# Shaping a minibinder for a DUF427 domain-containing protein

The target is a DUF427 domain-containing protein: MTQTGEKLTIRDARTGRTIAEARADQYQKVEGNWYIDPAAVEQRVLKTTAHEYRCPYKGRCFYVDFEDGGDRTERVAWIYDDPKPGWEHIKGQYGFYAGETAAKFGKTREDARP

The starting design is this minibinder: MKYYPGPVQEPEEVLASKVFKVSKNSFVKIIKAIDVFGEKYVEVIIFDKKGKIKFHTAFYEDYLLKMSFEELLDYVKKNYPEYIKKQ

Modelled complex:
């Protein structure tokens, strides 16, 4: 599992293809989940969908799918376009489950530390 | 919980589900399920006749888990009326 302050690499669990490579200053951990700046995400393989999910505290987010060369993994990430007051710091970042939670869902995985 | 710190993923098991037609162009699907951590929860999905999802949330609170499908529908109508079209 990646510790905060280390390089963070997120991969599509089904294909192993890179979704994100983030320096320590390009991500944060919020409520146990990664939130990664768009600049550190391979946006050409991510498709933000019209499928919204509503968190009662953080507000509305949209699910994001992985899609690359005919390979598709649904719900690999999410994005809050208009978070509720108190959550402005995650606006526009790509959210990912972390660690063992990510492994349980089987959508993404983190690289092991070298 | 209870509050899940991220948006729900696919359930490990669906216990029961019901779809209500609440107007010509609005449908409410309610799903009672178990997540990959073994916790019971309820999903609510509001969609139009073309299948486009307008609203999606989940509940983990015990008092909501104990409601019938009809009670949950009433709860949804009361708390999220803006996602249900009259037509």
């Amino acid at each position: 599992m990646t510790q905060t302050g280390e390089k963070l690499t997120i991969r599509d669990a089904r294909t192993g293809r890179t979704i994100a490579e983030a320096r320590a200053d390009q991500y944060q951990k919020v409520e146990g989940n990664w939130y990664i700046d768009p600049a550190a995400v391979e946006q050409r393989v991510l498709k933000t969908t019209a499928h919204e999910y509503r968190c009662p505290y953080k507000g509305r987010c949209f699910y994001v799918d992985f899609e690359d060369g005919g390979d598709r993994t649904e719900r690999v990430a999410w994005i809050y376009d208009d978070p509720k007051p108190g959550w402005e710091h995650i606006k526009g970042q790509y959210g990912f489950y972390a660690g063992e939670t990510a492994a349980k869902f089987g959508k993404t995985r983190e690289d092991a530390r070298p | 919980m209870k509050y899940y710190p991220g948006p729900v993923q696919e359930p490990e098991e669906v216990l029961a589900s019901k779809v209500f037609k609440v107007s010509k162009n609005s449908f409410v699907k309610i799903i009672k399920a178990i997540d990959v951590f073994g916790e019971k929860y309820v999903e609510v999905i509001i969609f139009d006749k073309k299948g486009k999802i307008k609203f999606h949330t989940a509940f983990y609170e015990d008092y909501l888990l104990k409601m019938s499908f009809e009670e949950l529908l009433d709860y949804v109508k009361k708390n999220y009326p803006e996602y249900i079209k009259k037509q």

Every structure here, and every gain, loss or tie in binding, is a computational estimate rather than a measurement.

## The N-terminal loop and the fourth strand

True or false: would the binder's p.Pro7Val variant be predicted to outperform the starting design? False, it falls far short. Pro7 nestles against the target's Tyr53, Cys61, Tyr63 and Trp78. Valine keeps the aromatic contacts and the backbone hydrogen bond to target Tyr97 but loses Cys61, and the binder's Tyr3, Tyr4 and Gly6 each lose an interaction. Proline's ring probably both fills this pocket and holds the loop in shape.

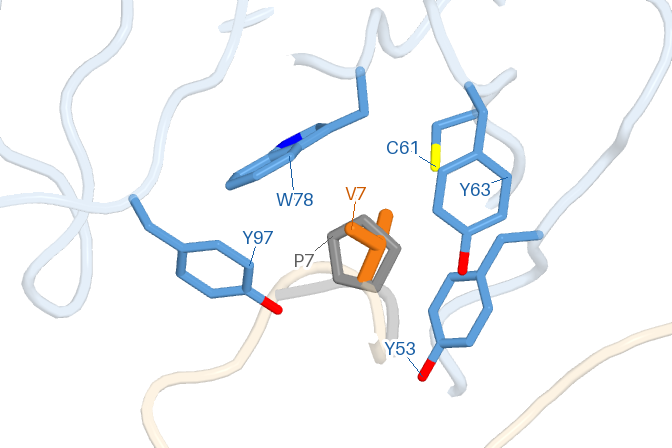
The p.Pro7Val site, with the old side chain gray, the new one orange, and target Tyr53, Cys61, Tyr63, Trp78 and Tyr97 blue. Only one of the repeated predictions is pictured each time, with dashes for its possible hydrogen bonds; the text goes by what most predictions agree on, which may be fewer bonds.

Is p.Ile53Leu with p.Phe55Leu a predicted gain, a loss or neutral for binding? A gain. Leu53 keeps isoleucine's contact with the target's His51 and adds Glu52, while Leu55 lies against target Arg54 as phenylalanine did. Leucine may fit more comfortably beside these long polar side chains, though neither mutation can be credited alone. Both are carried forward in the working design.

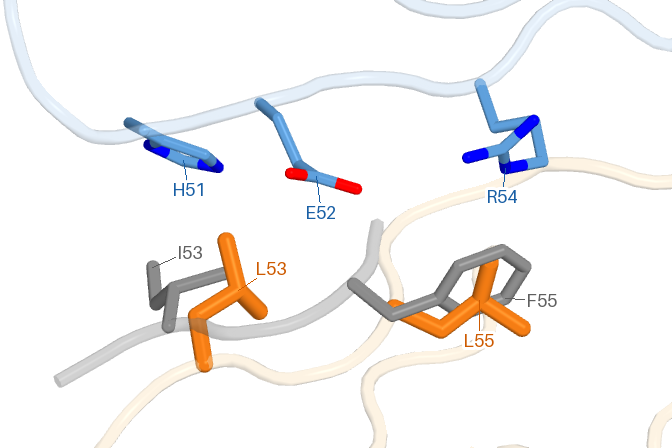
The p.Ile53Leu and p.Phe55Leu sites beside target His51, Glu52 and Arg54.

## The loop facing the target's Arg75 and Phe105

Do p.Val8Asp and p.Gln9Glu make this a weaker binder in the model? Yes, much weaker, with no reliable bound arrangement. In the working design, Val8 rests on the target's Tyr53, and Gln9 hydrogen-bonds to the backbone of target Arg75 while touching Tyr97, Phe105 and Lys107. Putting a charge on a nonpolar contact could be costly, but this round cannot separate the two mutations.

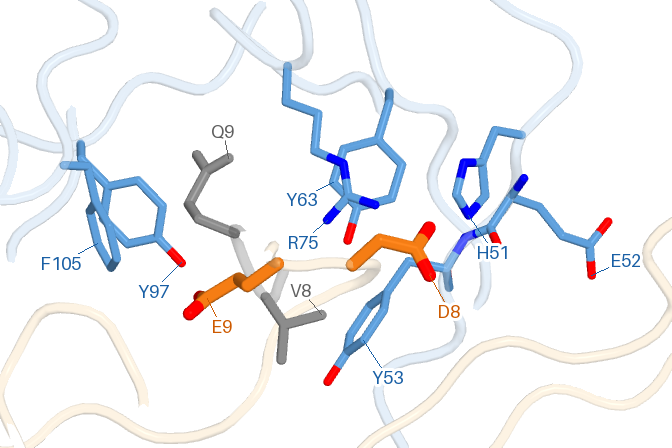
The p.Val8Asp and p.Gln9Glu variant overlaid on the earlier pose, near target Tyr53, Tyr63, Arg75, Tyr97 and Phe105.

True or false: would p.Gln9Arg with p.Val36Lys boost predicted affinity? False, it drops sharply, and the model cannot place the binder with confidence. Gln9 sits by the target's Arg75 and Lys107, and Val36 leans on its Lys104 and Phe105. Both mutations bring positive charge toward an already positive surface, so repulsion is a plausible cause.

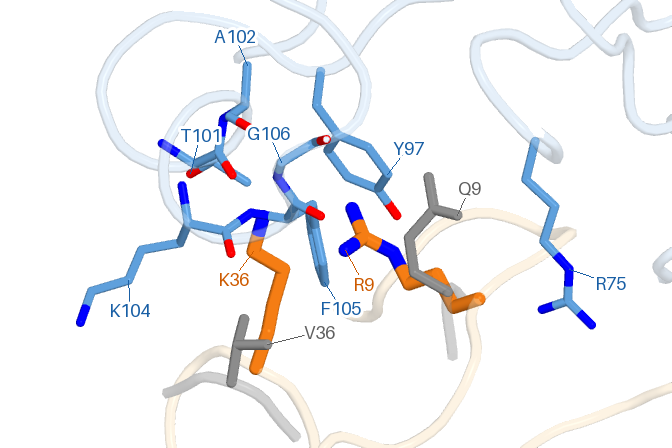
The p.Gln9Arg and p.Val36Lys variant overlaid on the earlier pose, near target Arg75, Tyr97, Lys104 and Phe105.

With p.Pro5Ser and p.Glu10Asn, would the binder be expected to hold on more firmly? No, less firmly. Pro5 touches the target's Glu31 and makes backbone hydrogen bonds to its Asn33 and Lys58, whereas serine only grazes Glu31 and Asn33. Asn10 removes a like-charge pairing with target Glu74, but trades salt bridges to Arg75 and Lys107 for a hydrogen bond to Arg75. A looser loop or the missing charge could be responsible.

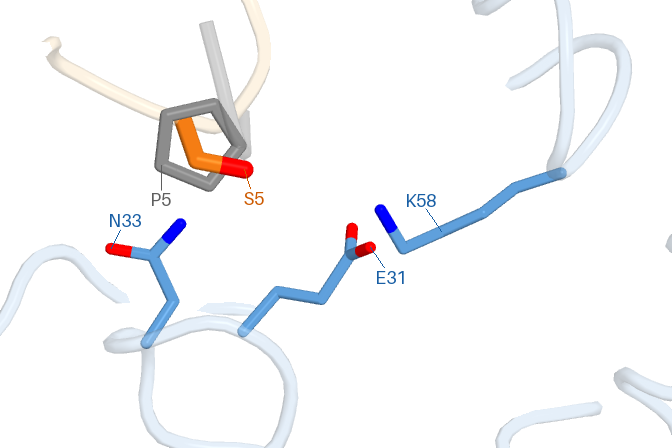
The p.Pro5Ser site with target Glu31, Asn33 and Lys58.

Does p.Gln9Leu with p.Ala58Ile raise predicted binding? It doesn't; it lowers it greatly, leaving the complex uncertain. Leucine lacks the amide with which Gln9 can bond to the target's Arg75 backbone. Isoleucine adds bulk where Ala58, on the binder's fourth strand, meets target Tyr53. Either might unseat the binder.

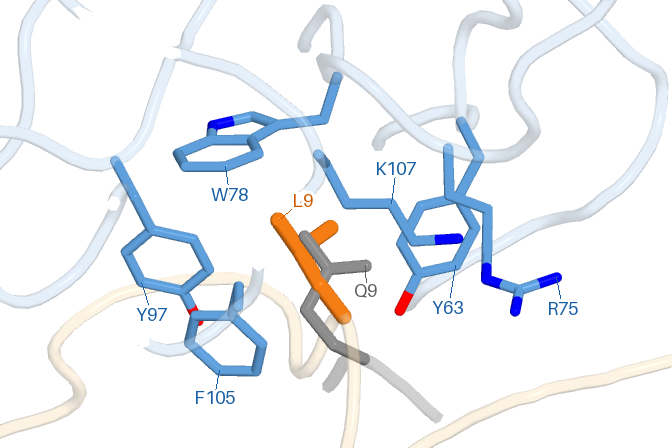
The p.Gln9Leu site among target Tyr63, Arg75, Trp78, Tyr97, Phe105 and Lys107.

True or false: would a variant with p.Pro7Leu and p.Gln9Phe beat the working design in the model? False, it does far worse, and no dependable pose emerges. Leucine removes the proline ring from the pocket around the target's Tyr53, Tyr63 and Trp78, while phenylalanine puts a bulky nonpolar group by its Arg75 and Lys107. The result echoes the earlier loss of Pro7, although both mutations may contribute.

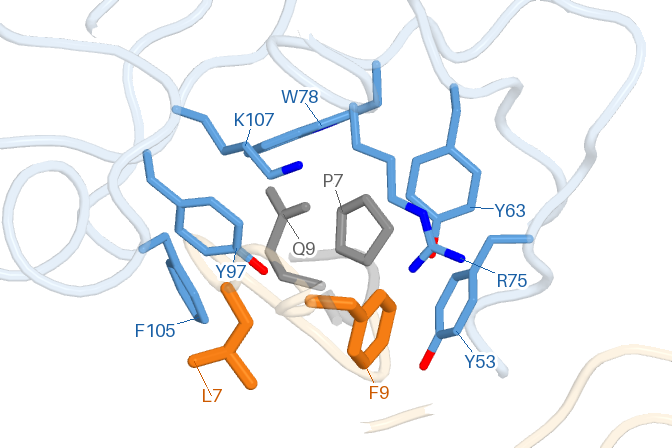
The p.Pro7Leu and p.Gln9Phe variant overlaid on the earlier pose, near target Tyr53, Tyr63, Arg75, Trp78, Phe105 and Lys107.

Does p.Tyr3Glu with p.Glu10Lys count as a computed gain, a loss or a tie? A large loss. Glu3 lies against the target's similarly charged Glu31, without tyrosine's hydrogen bond to it or its contact with Tyr57. Lys10 forfeits the salt bridges to target Arg75 and Lys107 and finds no lasting partner. The binder shifts, and its Pro5, Pro7 and Val8 lose interactions, possibly because both new charges are mismatched.

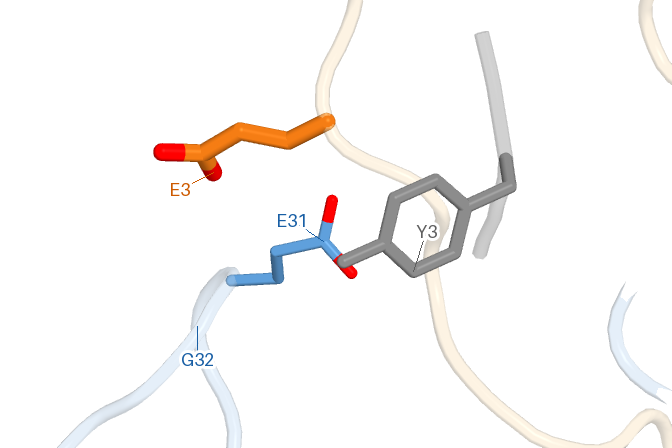
The p.Tyr3Glu site by target Glu31 and Gly32, with the old binder overlaid on the new pose.

## The strand pairing and the flanking loops

Does p.Ala58Ile on its own weaken predicted binding? Yes, severely, and the model finds no convincing way to dock the binder. Ala58 sits against the target's Tyr53, close to where binder His56 and Thr57 hydrogen-bond to the backbone of target Arg54. A branched side chain probably pries these strands apart. This mutation could by itself explain the earlier loss with p.Gln9Leu.

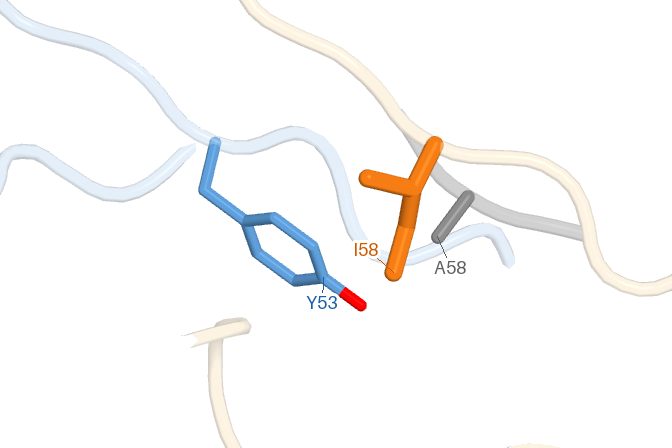
The p.Ala58Ile site against target Tyr53.

True or false: would p.Glu10Lys with p.Val36Ile lift the computed affinity? False, it falls a long way. Ile36 keeps valine's contacts with the target's Lys104 and Phe105, but Lys10 again gives up the salt bridges, and binder Val8 again loses its backbone bond to target Arg75. The charge reversal is the likelier culprit, though it is not tested alone.

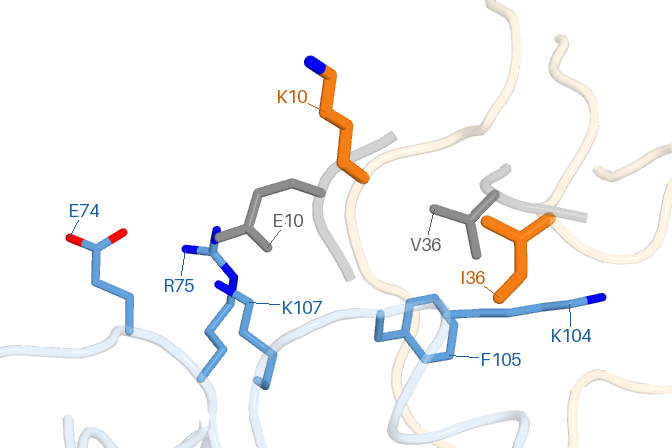
The p.Glu10Lys and p.Val36Ile sites with target Glu74, Arg75, Lys104, Phe105 and Lys107.

Given p.Leu53Phe and p.Tyr83Phe, would the modelled grip be tighter? No, looser. Phe53 still touches the target's His51 but loses Glu52. Phe83 rests on target Arg54, yet has no hydroxyl to make tyrosine's hydrogen bond with it. Either missing interaction could account for the decline.

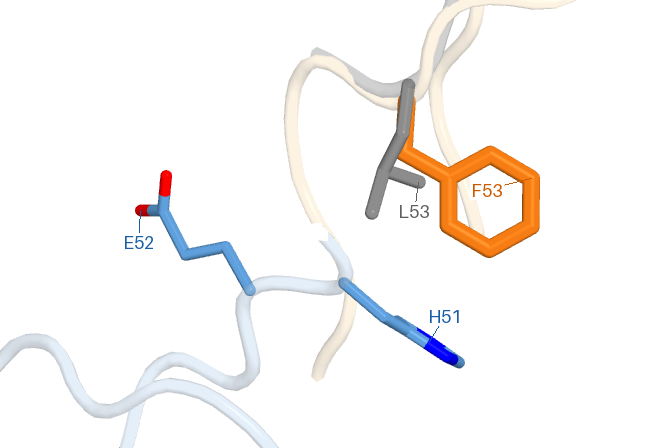
The p.Leu53Phe site beside target His51 and Glu52.

Does p.Tyr3Ile with p.Tyr4His raise the predicted binding? It doesn't; binding is about flat, and the working design stays. Ile3 drops tyrosine's contacts with the target's Glu31 and Tyr57. His4 touches Tyr57, where Tyr4 touched target Phe105, and binder Glu61 gains a hydrogen bond to Tyr57. This end of the binder seems able to swap one set of contacts for another.

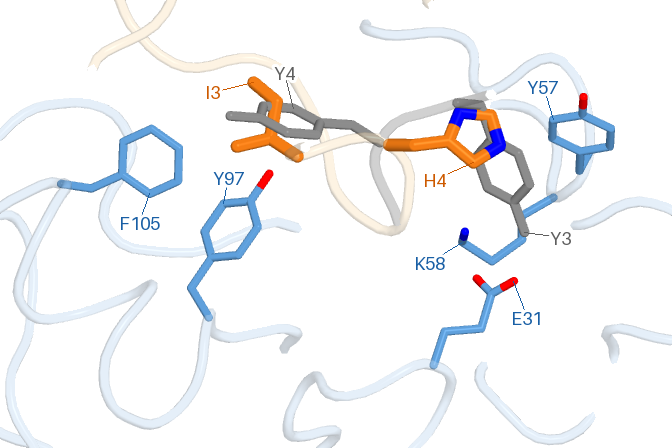
The p.Tyr3Ile and p.Tyr4His sites with target Glu31, Tyr57, Lys58, Tyr97 and Phe105.

## The target's Tyr53 ring and its neighbors

True or false: would p.Met1Trp with p.Val8Tyr be expected to outdo the working design? False, it trails badly, with no trustworthy placement on the target. Met1 has no stable contact to lose. Val8, however, lies on the target's Tyr53 while its backbone bonds to Tyr63 and Arg75, so crowding by the larger tyrosine is the more natural suspect.

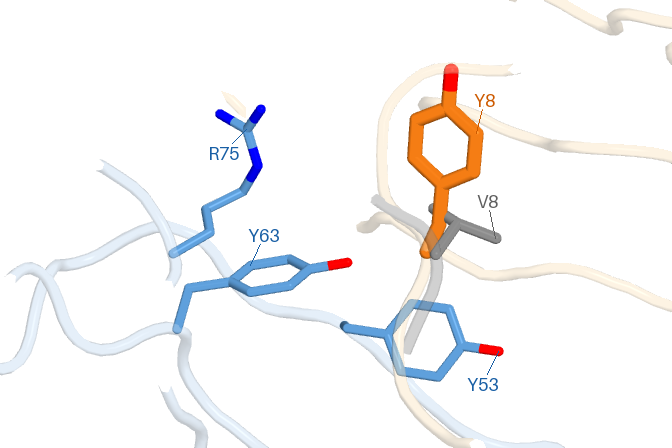
The p.Val8Tyr site with target Tyr53, Tyr63 and Arg75.

Is p.Val8Pro with p.Gln9Glu a gain, a loss or neutral in the prediction? A gain, and both join the working design. Pro8 keeps valine's contact with the target's Tyr53 and the backbone bond to Tyr63, though the one to Arg75 is absent here. Glu9 gives up glutamine's bond to the Arg75 backbone and its Tyr97 contact, but lies along Arg75 and forms a salt bridge with Lys107. Proline may stiffen the loop while glutamate complements the positive patch. Since Glu9 also appears in the earlier pairing with Asp8, that loss now points to the aspartate.

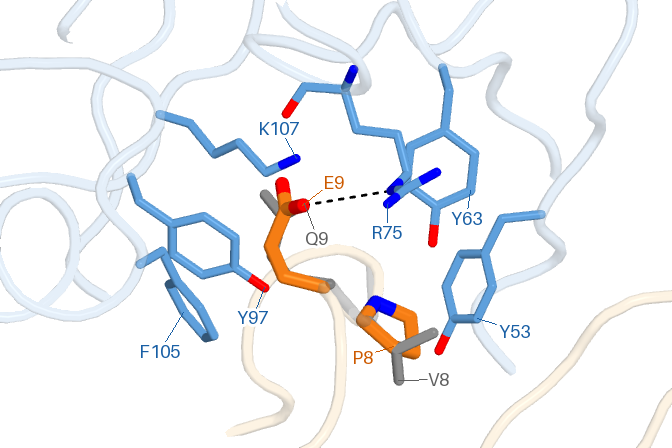
The p.Val8Pro and p.Gln9Glu sites among target Tyr53, Tyr63, Arg75, Tyr97, Phe105 and Lys107.

## The target's Phe105 helix and Pro56 loop

Does p.Phe37Leu make the design a weaker binder by prediction? No, a stronger one, and the mutation is kept. In the working design, Phe37 touches the target's Thr101 and Lys104. Leucine holds both and also reaches Phe105, so the smaller, more flexible side chain may settle better against this helix. Binder Tyr4 also gains a backbone hydrogen bond to target Glu31.

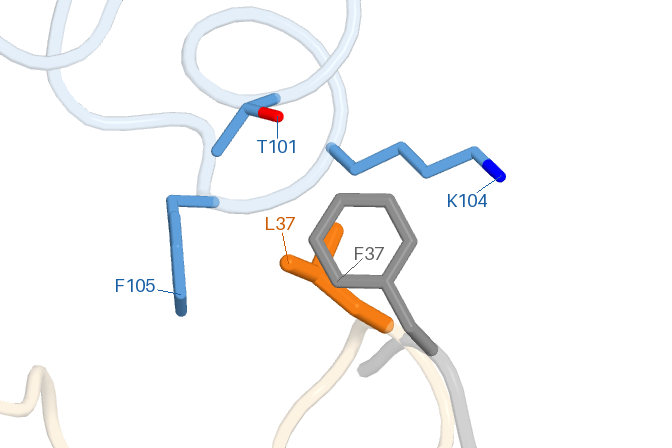
The p.Phe37Leu site against target Thr101, Lys104 and Phe105.

True or false: would p.Tyr80Phe increase modelled affinity? False, it goes down. The binder's Tyr80 only brushes the target's Pro56, and phenylalanine makes no consistent contact. So small a change at the interface does not really explain the loss.

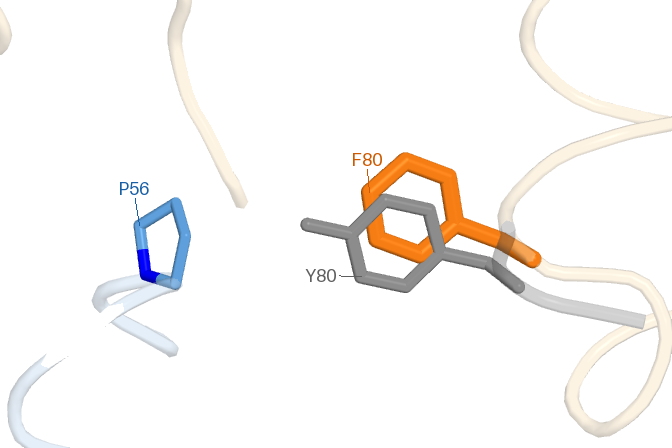
The p.Tyr80Phe site near target Pro56.

If it carried p.Glu9Ala, would the binder be predicted to hold the target more firmly? No, less firmly. Ala9 still touches the target's Phe105 and picks up contact and a backbone bond with Tyr97, but loses Arg75 and the Lys107 salt bridge. Binder Leu37 also slips off target Lys104 and Phe105. This single mutation suggests that glutamate's reach and charge matter.

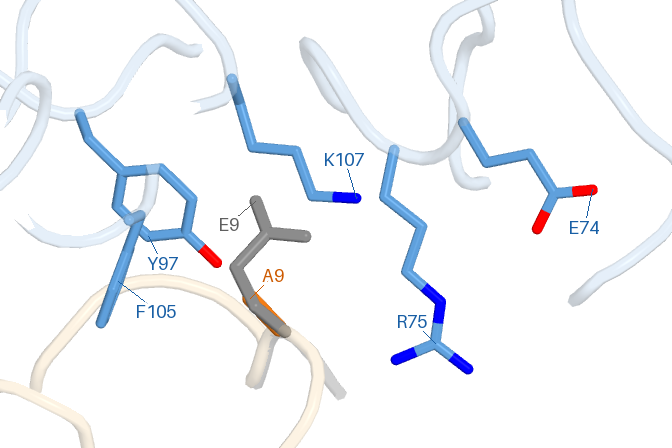
The p.Glu9Ala site with target Glu74, Arg75, Tyr97, Phe105 and Lys107.

Does p.Glu9Trp with p.Val36Trp raise computed binding? It doesn't; it cuts it steeply. Trp9 touches the same target residues as glutamate, but both it and binder Glu10 now lack a salt bridge to Lys107. Trp36 keeps target Phe105 and exchanges Lys104 for Tyr97 and Thr101, while binder Leu37 loses Thr101. The added bulk apparently cannot make up for the lost charge pairing, despite a new salt bridge from binder Glu12 to target Lys104.

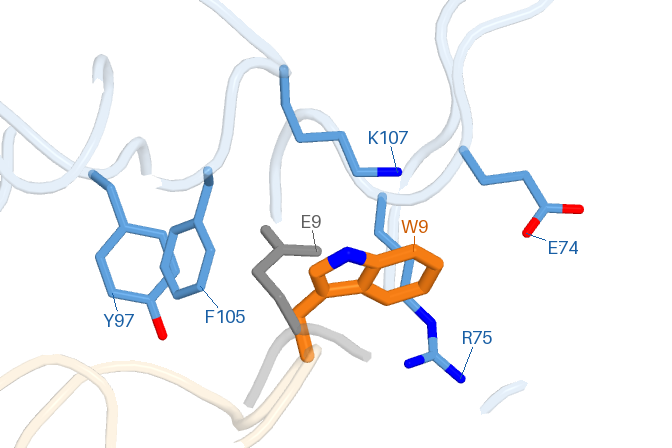
The p.Glu9Trp site with target Glu74, Arg75, Tyr97, Phe105 and Lys107.

## The whole interface

The best design overall carries p.Val8Pro, p.Gln9Glu, p.Phe37Leu, p.Ile53Leu and p.Phe55Leu. It is predicted to bind far better than the starting design, with a confidently modelled interface.

Its sequence is: MKYYPGPPEEPEEVLASKVFKVSKNSFVKIIKAIDVLGEKYVEVIIFDKKGKLKLHTAFYEDYLLKMSFEELLDYVKKNYPEYIKKQ

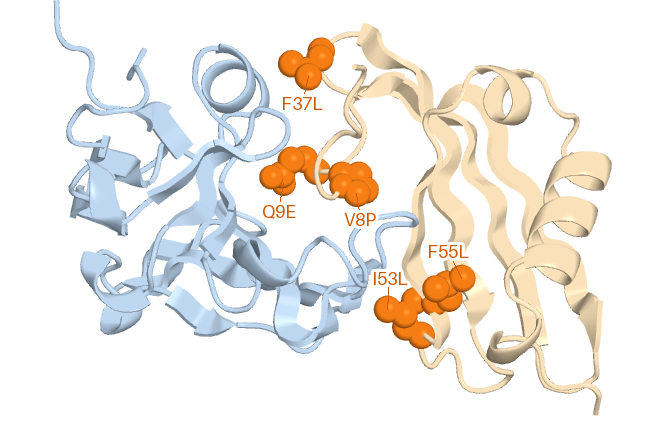
The final complex, with the target pale blue, the binder pale orange, and side chains that differ from the start as orange spheres.

The predictions favor a compact, rigid binder loop against the target's aromatic pocket, with Pro7 among Tyr53, Cys61, Tyr63 and Trp78, and Pro8 resting on Tyr53. Next to it they favor negative charge, with binder Glu9 and Glu10 both pairing with target Lys107. Modest aliphatic side chains, the binder's Val36 and Leu37, suit the target helix bearing Thr101, Lys104 and Phe105.

Along the fourth strand, the models favor leaving binder His56 and Thr57 bonded to the target's Arg54 backbone, with a small alanine at 58 and leucines at 53 and 55. The binder's Tyr80 is worth keeping, as Pro5 and Tyr83 probably are, while positions 3 and 4 allow some variation.

The changes to avoid, judging by the predictions, are replacing the binder's Pro7, enlarging Ala58 and stripping the charge from Glu9. Paired mutations also warn against aspartate or tyrosine at binder position 8, large aromatics at 9 or 36, and positive charge at 9, 10 or 36, where the target already presents its own.